# Design review: a nanobody against a cupin domain protein

The target was an (S)-ureidoglycine aminohydrolase cupin domain-containing protein.

Target sequence: MTSTHPQPAPHQDSVVVPDVTLDHKALPDELVVDGSPTTAHQALSSLSGLTIGVWEHTQGTSRDVEADEVFFVVDGQGTLEFEDDSPAVDLRPGTLVRLHAGQRTVWTVRETLRKIYIS

Starting nanobody, numbered sequentially rather than by an antibody scheme: QLQLVESGGGLVQAGGSLRLSCTASGRTYSMGWFRQGPGKEREFVALIIGSDGYTFYADSVKGRFTISRDNAKNTLYLQMNSLKSEDTAVYYCAANEEGFSSGLQYDYWGKGTRVTVSS

In silico complex, binder last:
């Protein structure tokens, strides 16, 4: 029987990203546009000063101000909109996006969305 | 874990200036100032994020407040000029550690410093 108390946060040399267990928190009400979405995130590894992690957002709609990041969707479905009226992005497995610091976004998640991110 | 300590609050007359500081116990990627006025919900004031130091301000303070950061000292500043009675609030420093980047969702919060603007 393996331990049920994983150690905090050493980076891993390999991981199956869909299998990572994440601890979700409710979003503060001021970030929620619709529904009762929750989010979670966890650092997985680092490379050359960048953090590689996983992020997850359950069904619902939220807003954020973004940092510099590349992300890749591994599971789920939704739409990413930009408040400057840049074209919306379809979020589905295989979607890769470069986000720039300061972009104001709205995330509409229809099926729980999991992405890896590099930032 | 990450600790944030604000200072610099006080009593000031309308039209005056104050400079707030927030010292973090470790390195941060994103930091921000929030405030909560009497009988109001906490609201966003300003943020600084990323290695390039992108800044963003709430409309109510734009042109009057300046956020800055000294990475060598792990210290965030808010220069508040042309203060108005509606700026009266407890001001909170917020931050995320390196490796998680959100401009509006923060894991760590200080206990706040009170600013009172009298007429």
């Amino acid at each position: 029987m393996t331990s049920t108390h994983p150690q905090p946060a050493p980076h891993q040399d390999s991981v199956v990203v869909p299998d990572v267990t994440l601890d979700h928190k409710a979003l503060p009400d001021e970030l929620v546009v619709d529904g009762s979405p929750t989010t979670a995130h966890q650092a997985l590894s680092s490379l050359s000063g960048l953090t590689i992690g996983v992020w997850e957002h359950t069904q619902g709609t939220s807003r954020d101000v973004e940092a510099d990041e590349v992300f890749f969707v591994v599971d789920g479905q939704g739409t990413l909109e930009f408040e400057d009226d840049s074209p919306a992005v379809d979020l589905r497995p295989g979607t890769l996006v470069r986000l720039h610091a300061g972009q104001r976004t709205v995330w509409t998640v229809r099926e729980t969305l999991r992405k890896i991110y590099i930032s | 874990q990450l600790q944030l300590v604000e200072s610099g609050g006080g009593l000031v007359q309308a039209g005056g200036s104050l400079r707030l500081s927030c010292t973090a116990s470790g390195r941060t990627y994103s930091m921000g100032w929030f405030r909560q006025g009497p009988g109001k919900e906490r609201e966003f004031v300003a943020l600084i994020i990323g290695s390039d130091g992108y800044t963003f301000y709430a409309d109510s303070v734009k042109g009057r407040f300046t956020i800055s950061r000294d990475n060598a000292k792990n210290t965030l500043y808010l220069q508040m000029n042309s203060l108005k009675s509606e700026d009266t609030a407890v001001y909170y420093c917020a931050a995320n550690e390196e490796g998680f980047s959100s401009g509006l969702q923060y894991d760590y919060w200080g206990k706040g410093t009170r600013v009172t603007v009298s007429s």

All structures and outcomes here came from computed predictions, and none was measured.

## 1. Serine 102 to asparagine

The binder's Ser102 formed a hydrogen bond with target Asp64. Set against the parent sequence, the asparagine variant was predicted to bind more weakly. It could not be placed reliably on the target and was dropped. Asparagine can also form hydrogen bonds, so its extra size or different geometry was the likely problem.

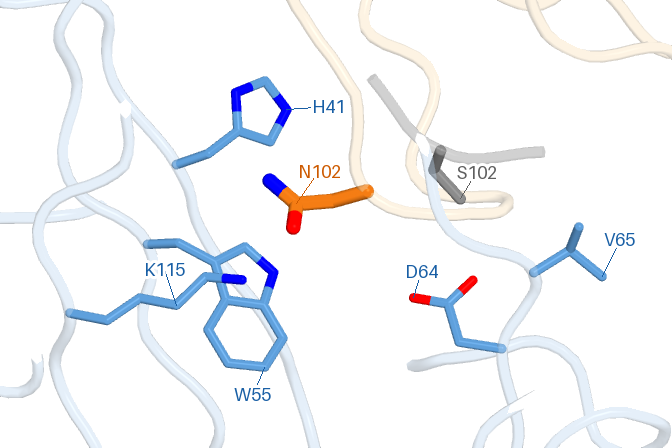
Serine 102 to asparagine near target Trp55, Asp64 and Val65, with the old side chain gray, the new one orange and target residues blue. In every panel, a dashed line is a polar contact in that particular model; the text goes by what most predictions agree on, which may be fewer bonds.

## 2. Glutamine 105 to phenylalanine

The binder's Gln105 lay against target Leu27 and hydrogen-bonded to Thr39. The modelled effect of phenylalanine was roughly neutral for binding, and glutamine stayed. The ring touched target Leu27, Pro28 and Leu31, so added hydrophobic contact may have offset the lost hydrogen bond.

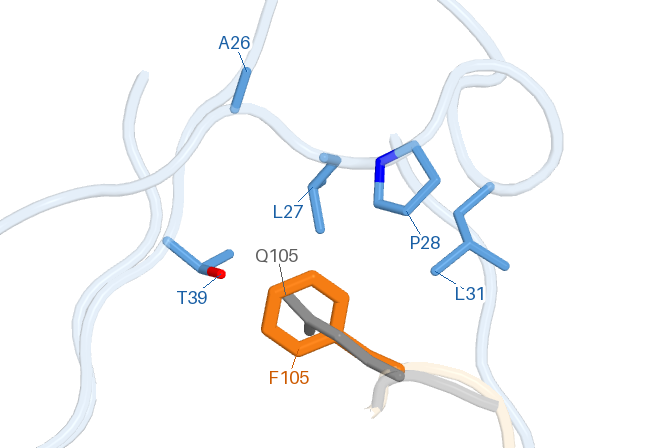
Glutamine 105 to phenylalanine, with target Leu27, Pro28, Leu31 and Thr39.

## 3. Tyrosine 54 to isoleucine

The binder's Tyr54 rested on target Ala101 and Gly102. The isoleucine variant was expected to bind about as tightly as the parent sequence and was not adopted. Ile54 reached only target Ala101, and binder Leu47 lost contact with target Val65. Neither lost contact appeared to contribute much.

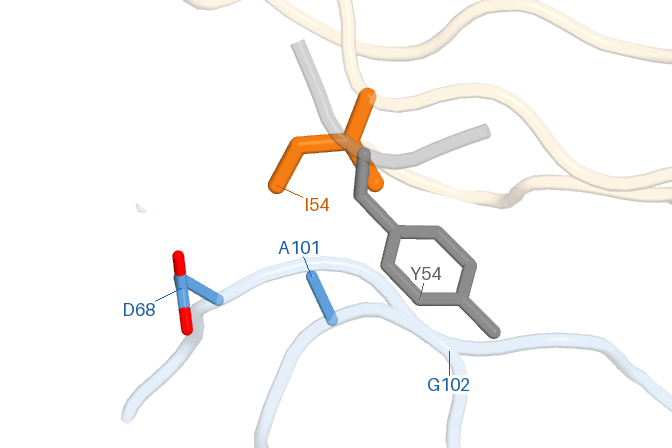
Tyrosine 54 to isoleucine, with target Asp68, Ala101 and Gly102.

## 4. Leucine 47 to isoleucine and glycine 103 to alanine

Both binder residues met target Val65, Leu47 through packing and Gly103 through a hydrogen bond between backbones. The predicted outcome was essentially no change in affinity, and neither mutation was kept.

Ala103 preserved the bond and added packing against target Val65, while Ile47 made no lasting contact. The binder shifted, its Arg42 forming a salt bridge with target Glu30 and its Phe56 moving from target Arg104 to Ala101 and Gly102. Binder Tyr29 and Tyr54 gave up some packing, and gains and losses plausibly cancelled.

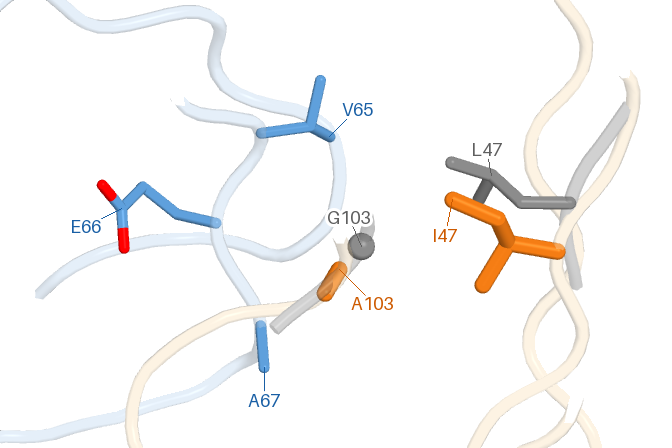
Leucine 47 to isoleucine and glycine 103 to alanine, with target Val65, Glu66 and Ala67.

## 5. Glycine 103 to arginine

The binder's Gly103 paired its backbone with that of Val65, in a target strand. Versus the parent sequence, the arginine variant was computed to bind more weakly, so glycine remained. No dependable binding pose emerged. A backbone held this close to the target may have left room for a methyl group but not for a long, charged side chain.

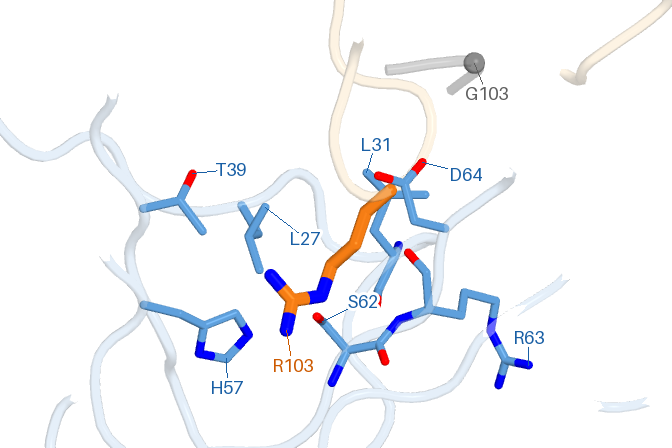
Glycine 103 to arginine, overlaid on the parent pose, with target Leu31, Arg63 and Asp64.

## 6. Serine 101 to methionine and serine 102 to asparagine

The binder's Ser101 and Ser102 hydrogen-bonded to target Ser119 and Asp64, respectively. The predicted effect of replacing both was unfavorable for binding, and the serines stayed. The variant's placement was uncertain. Asparagine had already carried a penalty alone, so this result said little about methionine.

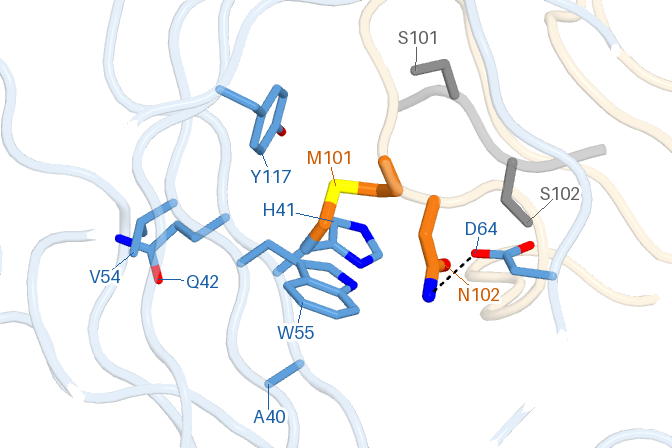
Serine 101 to methionine and serine 102 to asparagine, with target His41, Trp55, Asp64 and Tyr117.

## 7. Tyrosine 54 to leucine and serine 102 to glutamate

The binder's Tyr54 covered target Ala101 and Gly102, while its Ser102 bonded to target Asp64. This variant was expected to bind more weakly than the parent sequence and was set aside. Its contacts could not be assigned with confidence. Repulsion between glutamate and target Asp64 was a plausible cause, although neither mutation was tested separately.

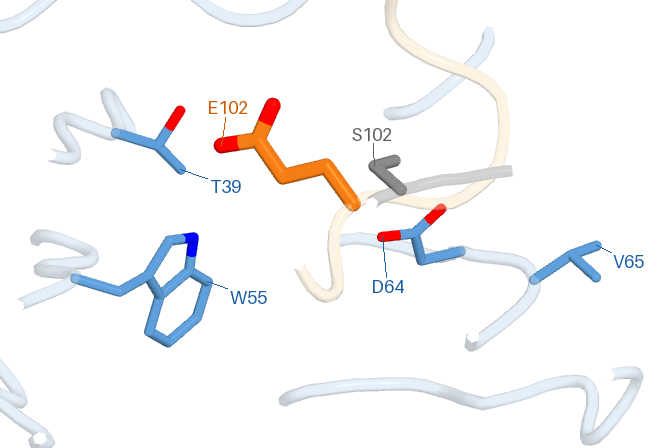
Serine 102 to glutamate, overlaid on the parent pose, with target Trp55, Asp64 and Val65.

## 8. Glycine 99 to proline

The binder's Gly99 only grazed target Thr51 and Tyr117. The predicted outcome for proline was a gain of affinity, and this variant became the parent sequence.

Pro99 packed against target Thr51 and Ser119, and its backbone hydrogen-bonded to Tyr117. Nearby, binder Ser101 gained packing with target Trp55 and Tyr117 and a hydrogen bond to Lys115. Binder Tyr29 and Leu47 lost their packing on target Ala67 and Val65, respectively. Proline adds nonpolar surface and restricts the backbone, which probably helped seat the loop against the target's strands.

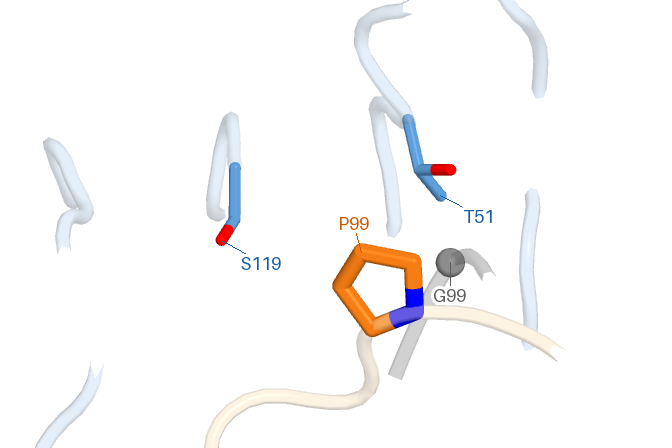
Glycine 99 to proline, with target Thr51 and Ser119.

## 9. Proline 99 to tyrosine and leucine 104 to histidine

The binder's Pro99 engaged target Thr51, Tyr117 and Ser119. Its Leu104 sat against target Leu31, Asp64 and Val65, with a backbone hydrogen bond to Asp64. Compared with the parent sequence, the variant was predicted to bind far more weakly and was discarded.

It had no trustworthy pose. Losing proline's rigidity or putting a polar ring in leucine's largely hydrophobic site could each have contributed.

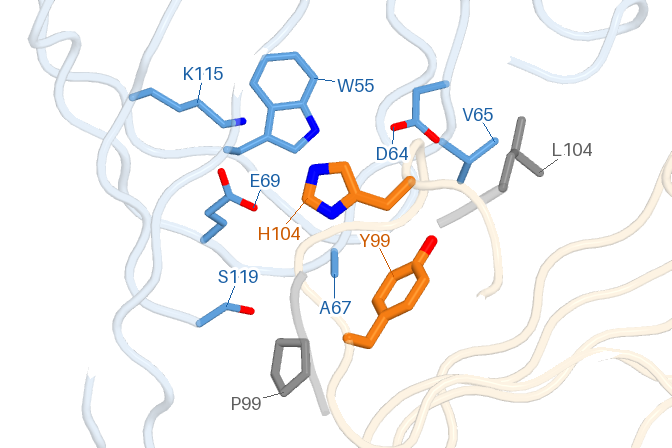
Proline 99 to tyrosine and leucine 104 to histidine, overlaid on the parent pose, with target Asp64, Val65 and Ser119.

## 10. Serine 101 to tyrosine and aspartate 107 to asparagine

The binder's Ser101 touched target Trp55 and Tyr117 and hydrogen-bonded to Glu69 and Lys115. Its Asp107 made a salt bridge with target Lys25 and a hydrogen bond with His41. The computed effect was strongly unfavorable for binding, and neither mutation was retained.

The bound arrangement was unresolved. Tyrosine may have crowded the serine's site, and asparagine lacks the charge for a salt bridge, but these effects could not be separated.

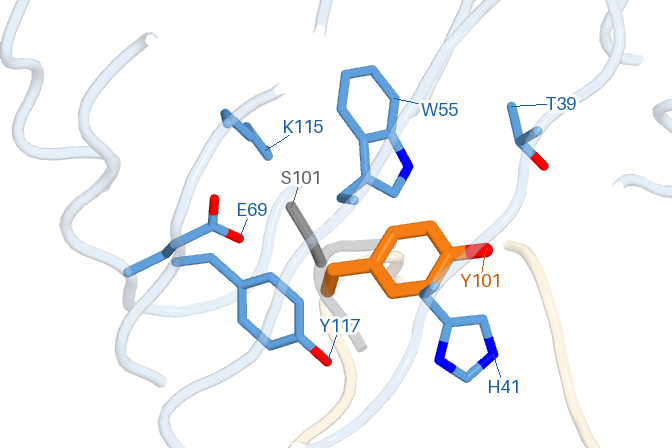
Serine 101 to tyrosine, with target Trp55, Glu69, Lys115 and Tyr117.

## 11. Serine 102 to asparagine, with Pro99 present

In the proline-containing parent sequence, Ser102 still bonded to target Asp64. The asparagine variant was expected to bind more weakly and was dropped. As in the first variant, no reliable pose was found, suggesting that Pro99 had not relaxed the preference for serine.

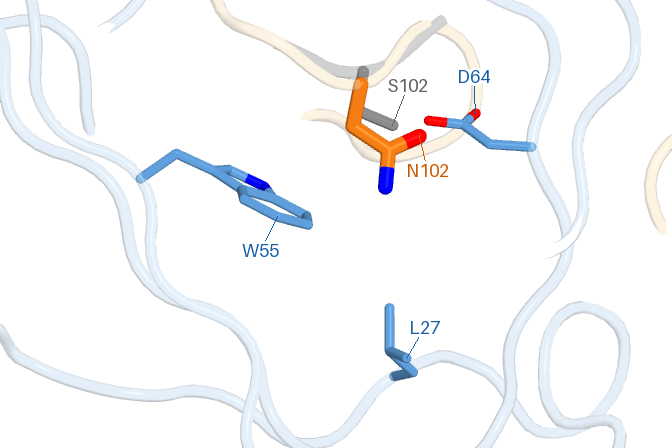
Serine 102 to asparagine, with target Leu27, Trp55 and Asp64.

## 12. Tyrosine 29 to glycine

The binder's Tyr29 made only glancing contact with target Ala67 and Ser119. The predicted outcome for glycine was a loss of affinity, so tyrosine stayed.

Gly29 had no persistent contact, and the binder moved. Its Pro99 lost the bond to target Tyr117 and the packing on Ser119, and its Ser101 left target Trp55. New contacts of binder Leu47 with target Val65, and binder Phe100 with target Trp55, did not compensate. Tyr29 may have supported the binding loop indirectly, or glycine may have added too much flexibility.

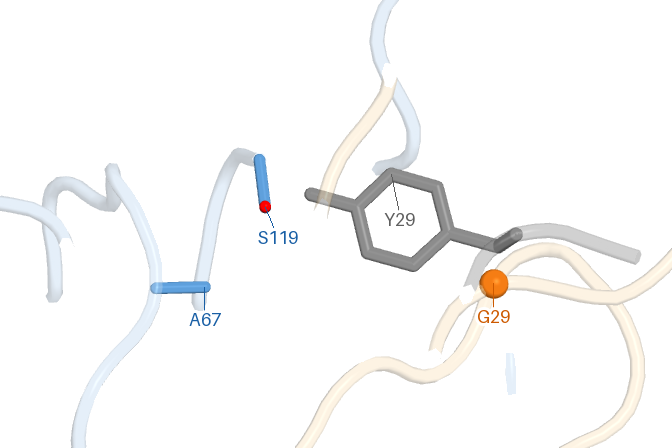
Tyrosine 29 to glycine, with target Ala67 and Ser119.

## 13. Tyrosine 54 to histidine and leucine 104 to phenylalanine

The binder's Tyr54 touched target Ala101, and its Leu104 nestled among target Leu31, Asp64 and Val65. Versus the parent sequence, this variant was modelled as binding far more weakly and was not kept. It could not be positioned with confidence. Since position 54 had tolerated isoleucine, a poor fit of the ring at 104 was the likelier explanation, though histidine could not be excluded.

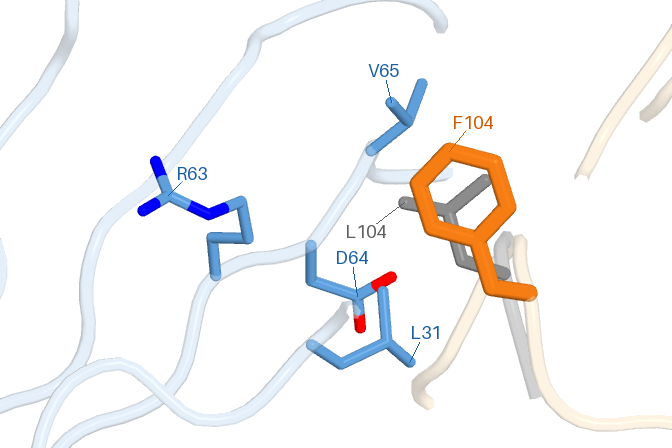
Leucine 104 to phenylalanine, with target Leu31, Arg63, Asp64 and Val65.

## 14. Serine 102 to histidine

This mutation put an imidazole ring where the binder's serine hydrogen-bonded to target Asp64. The predicted effect was strongly unfavorable for binding, and serine was retained. No convincing pose was available to explain it, but the ring was probably too large for the site.

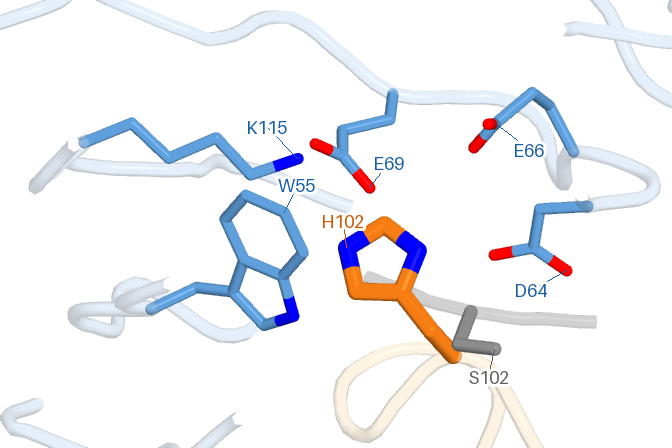
Serine 102 to histidine, with target Trp55, Asp64, Glu66 and Lys115.

## 15. Serine 102 to tyrosine

Tyrosine kept a hydroxyl group at the binder position that bonded to target Asp64, but on a longer side chain. The variant was expected to bind far more weakly than the parent sequence and was discarded. Its contacts remained uncertain. Together with asparagine and histidine, it suggested that hydrogen-bonding ability was insufficient here without small size.

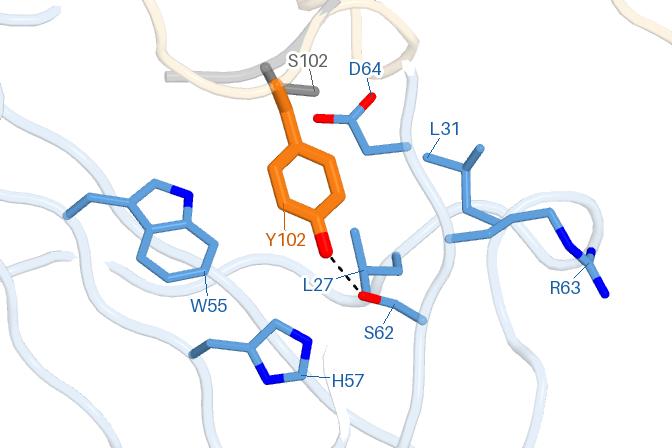
Serine 102 to tyrosine, with target Leu27, Trp55, His57 and Asp64.

## 16. Glutamate 98 to aspartate and phenylalanine 100 to arginine

The binder's Glu98 brushed target Ala43 and Thr51, while its Phe100 leaned on target His41. The predicted outcome was a large loss of affinity, and the parent sequence stood. The variant lacked a well-defined pose. Arginine may have brought an unwelcome charge into a packing site, or aspartate may have altered the loop's shape.

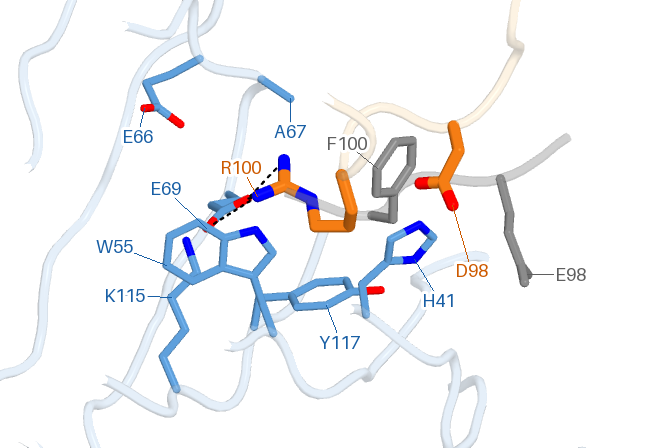
Glutamate 98 to aspartate and phenylalanine 100 to arginine, with target His41, Trp55, Lys115 and Tyr117.

## 17. Phenylalanine 100 to histidine

The binder's Phe100 lay against His41, in a target strand. Set against the parent sequence, the histidine variant was predicted to bind more tightly, and it was carried forward. His100 kept the packing and added a hydrogen bond to target His41. That bond, the smaller ring or both may have improved the fit.

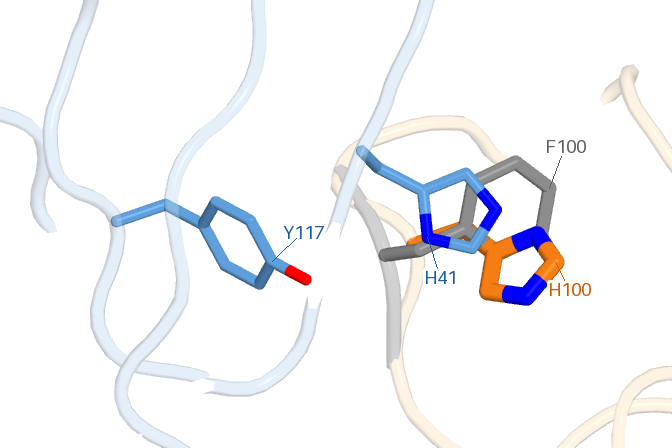
Phenylalanine 100 to histidine, with target His41 and Tyr117.

## 18. Phenylalanine 56 to valine and histidine 100 to leucine

The binder's Phe56 contacted target Val65, Ala101 and Gly102, and its His100 both packed against and bonded to target His41. The computed effect of the pair was favorable for binding, and both mutations were kept.

Val56 touched only target Val65, and Leu100 packed against target His41 without a hydrogen bond. These reduced contacts did not explain the gain, and neither mutation could be credited alone. The hydrogen bond from position 100 was evidently dispensable in this combination.

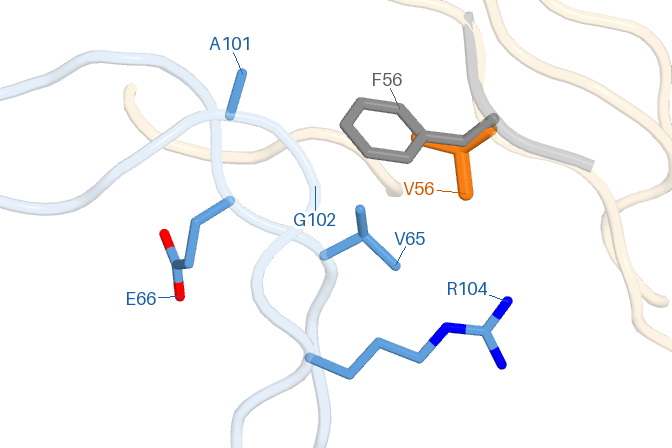
Phenylalanine 56 to valine, with target Val65, Ala101, Gly102 and Arg104.

## The resulting design and the target's preferences

Variant 18 was the best overall: QLQLVESGGGLVQAGGSLRLSCTASGRTYSMGWFRQGPGKEREFVALIIGSDGYTVYADSVKGRFTISRDNAKNTLYLQMNSLKSEDTAVYYCAANEEPLSSGLQYDYWGKGTRVTVSS

It differed from the start by phenylalanine 56 to valine, glycine 99 to proline and phenylalanine 100 to leucine. Its predicted binding was far better than that of the starting nanobody, although confidence in the modelled interface was only moderate.

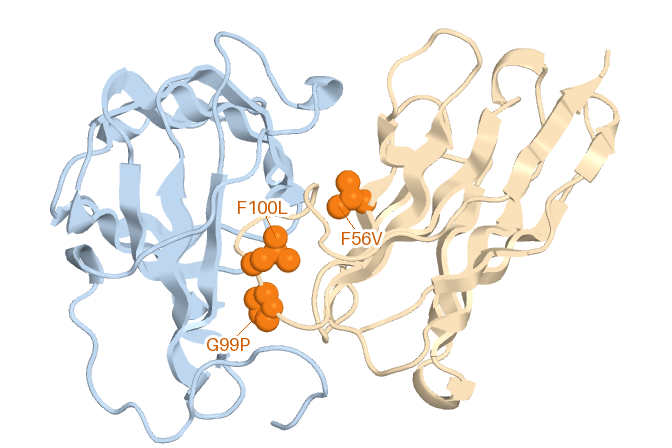
The final complex, with the target pale blue, the binder pale orange and side chains that differ from the start as orange spheres.

The predictions favored an interface carried by binder residues 99 to 107. Proline suited position 99, against target Thr51, Tyr117 and Ser119. Position 100 favored a medium-sized side chain against target His41, either histidine or, alongside binder Val56, leucine. The best designs kept small residues next: Ser101 bonding to target Glu69 and Lys115, Ser102 bonding to target Asp64, and Gly103 pairing with the backbone of target Val65.

They also kept aliphatic Leu104 against target Leu31 and Val65, and acidic Asp107 opposite target Lys25, although binder positions 101, 104 and 107 were changed only in paired mutations. There was more freedom at binder positions 54 and 105, which tolerated isoleucine and phenylalanine, respectively.

The predictions most clearly disfavored larger residues at binder position 102, arginine at 103 and glycine in place of Tyr29. Less directly, the paired mutations argued against arginine at 100, tyrosine at 99 or 101, aromatic rings at 104 and removal of the charge at 107.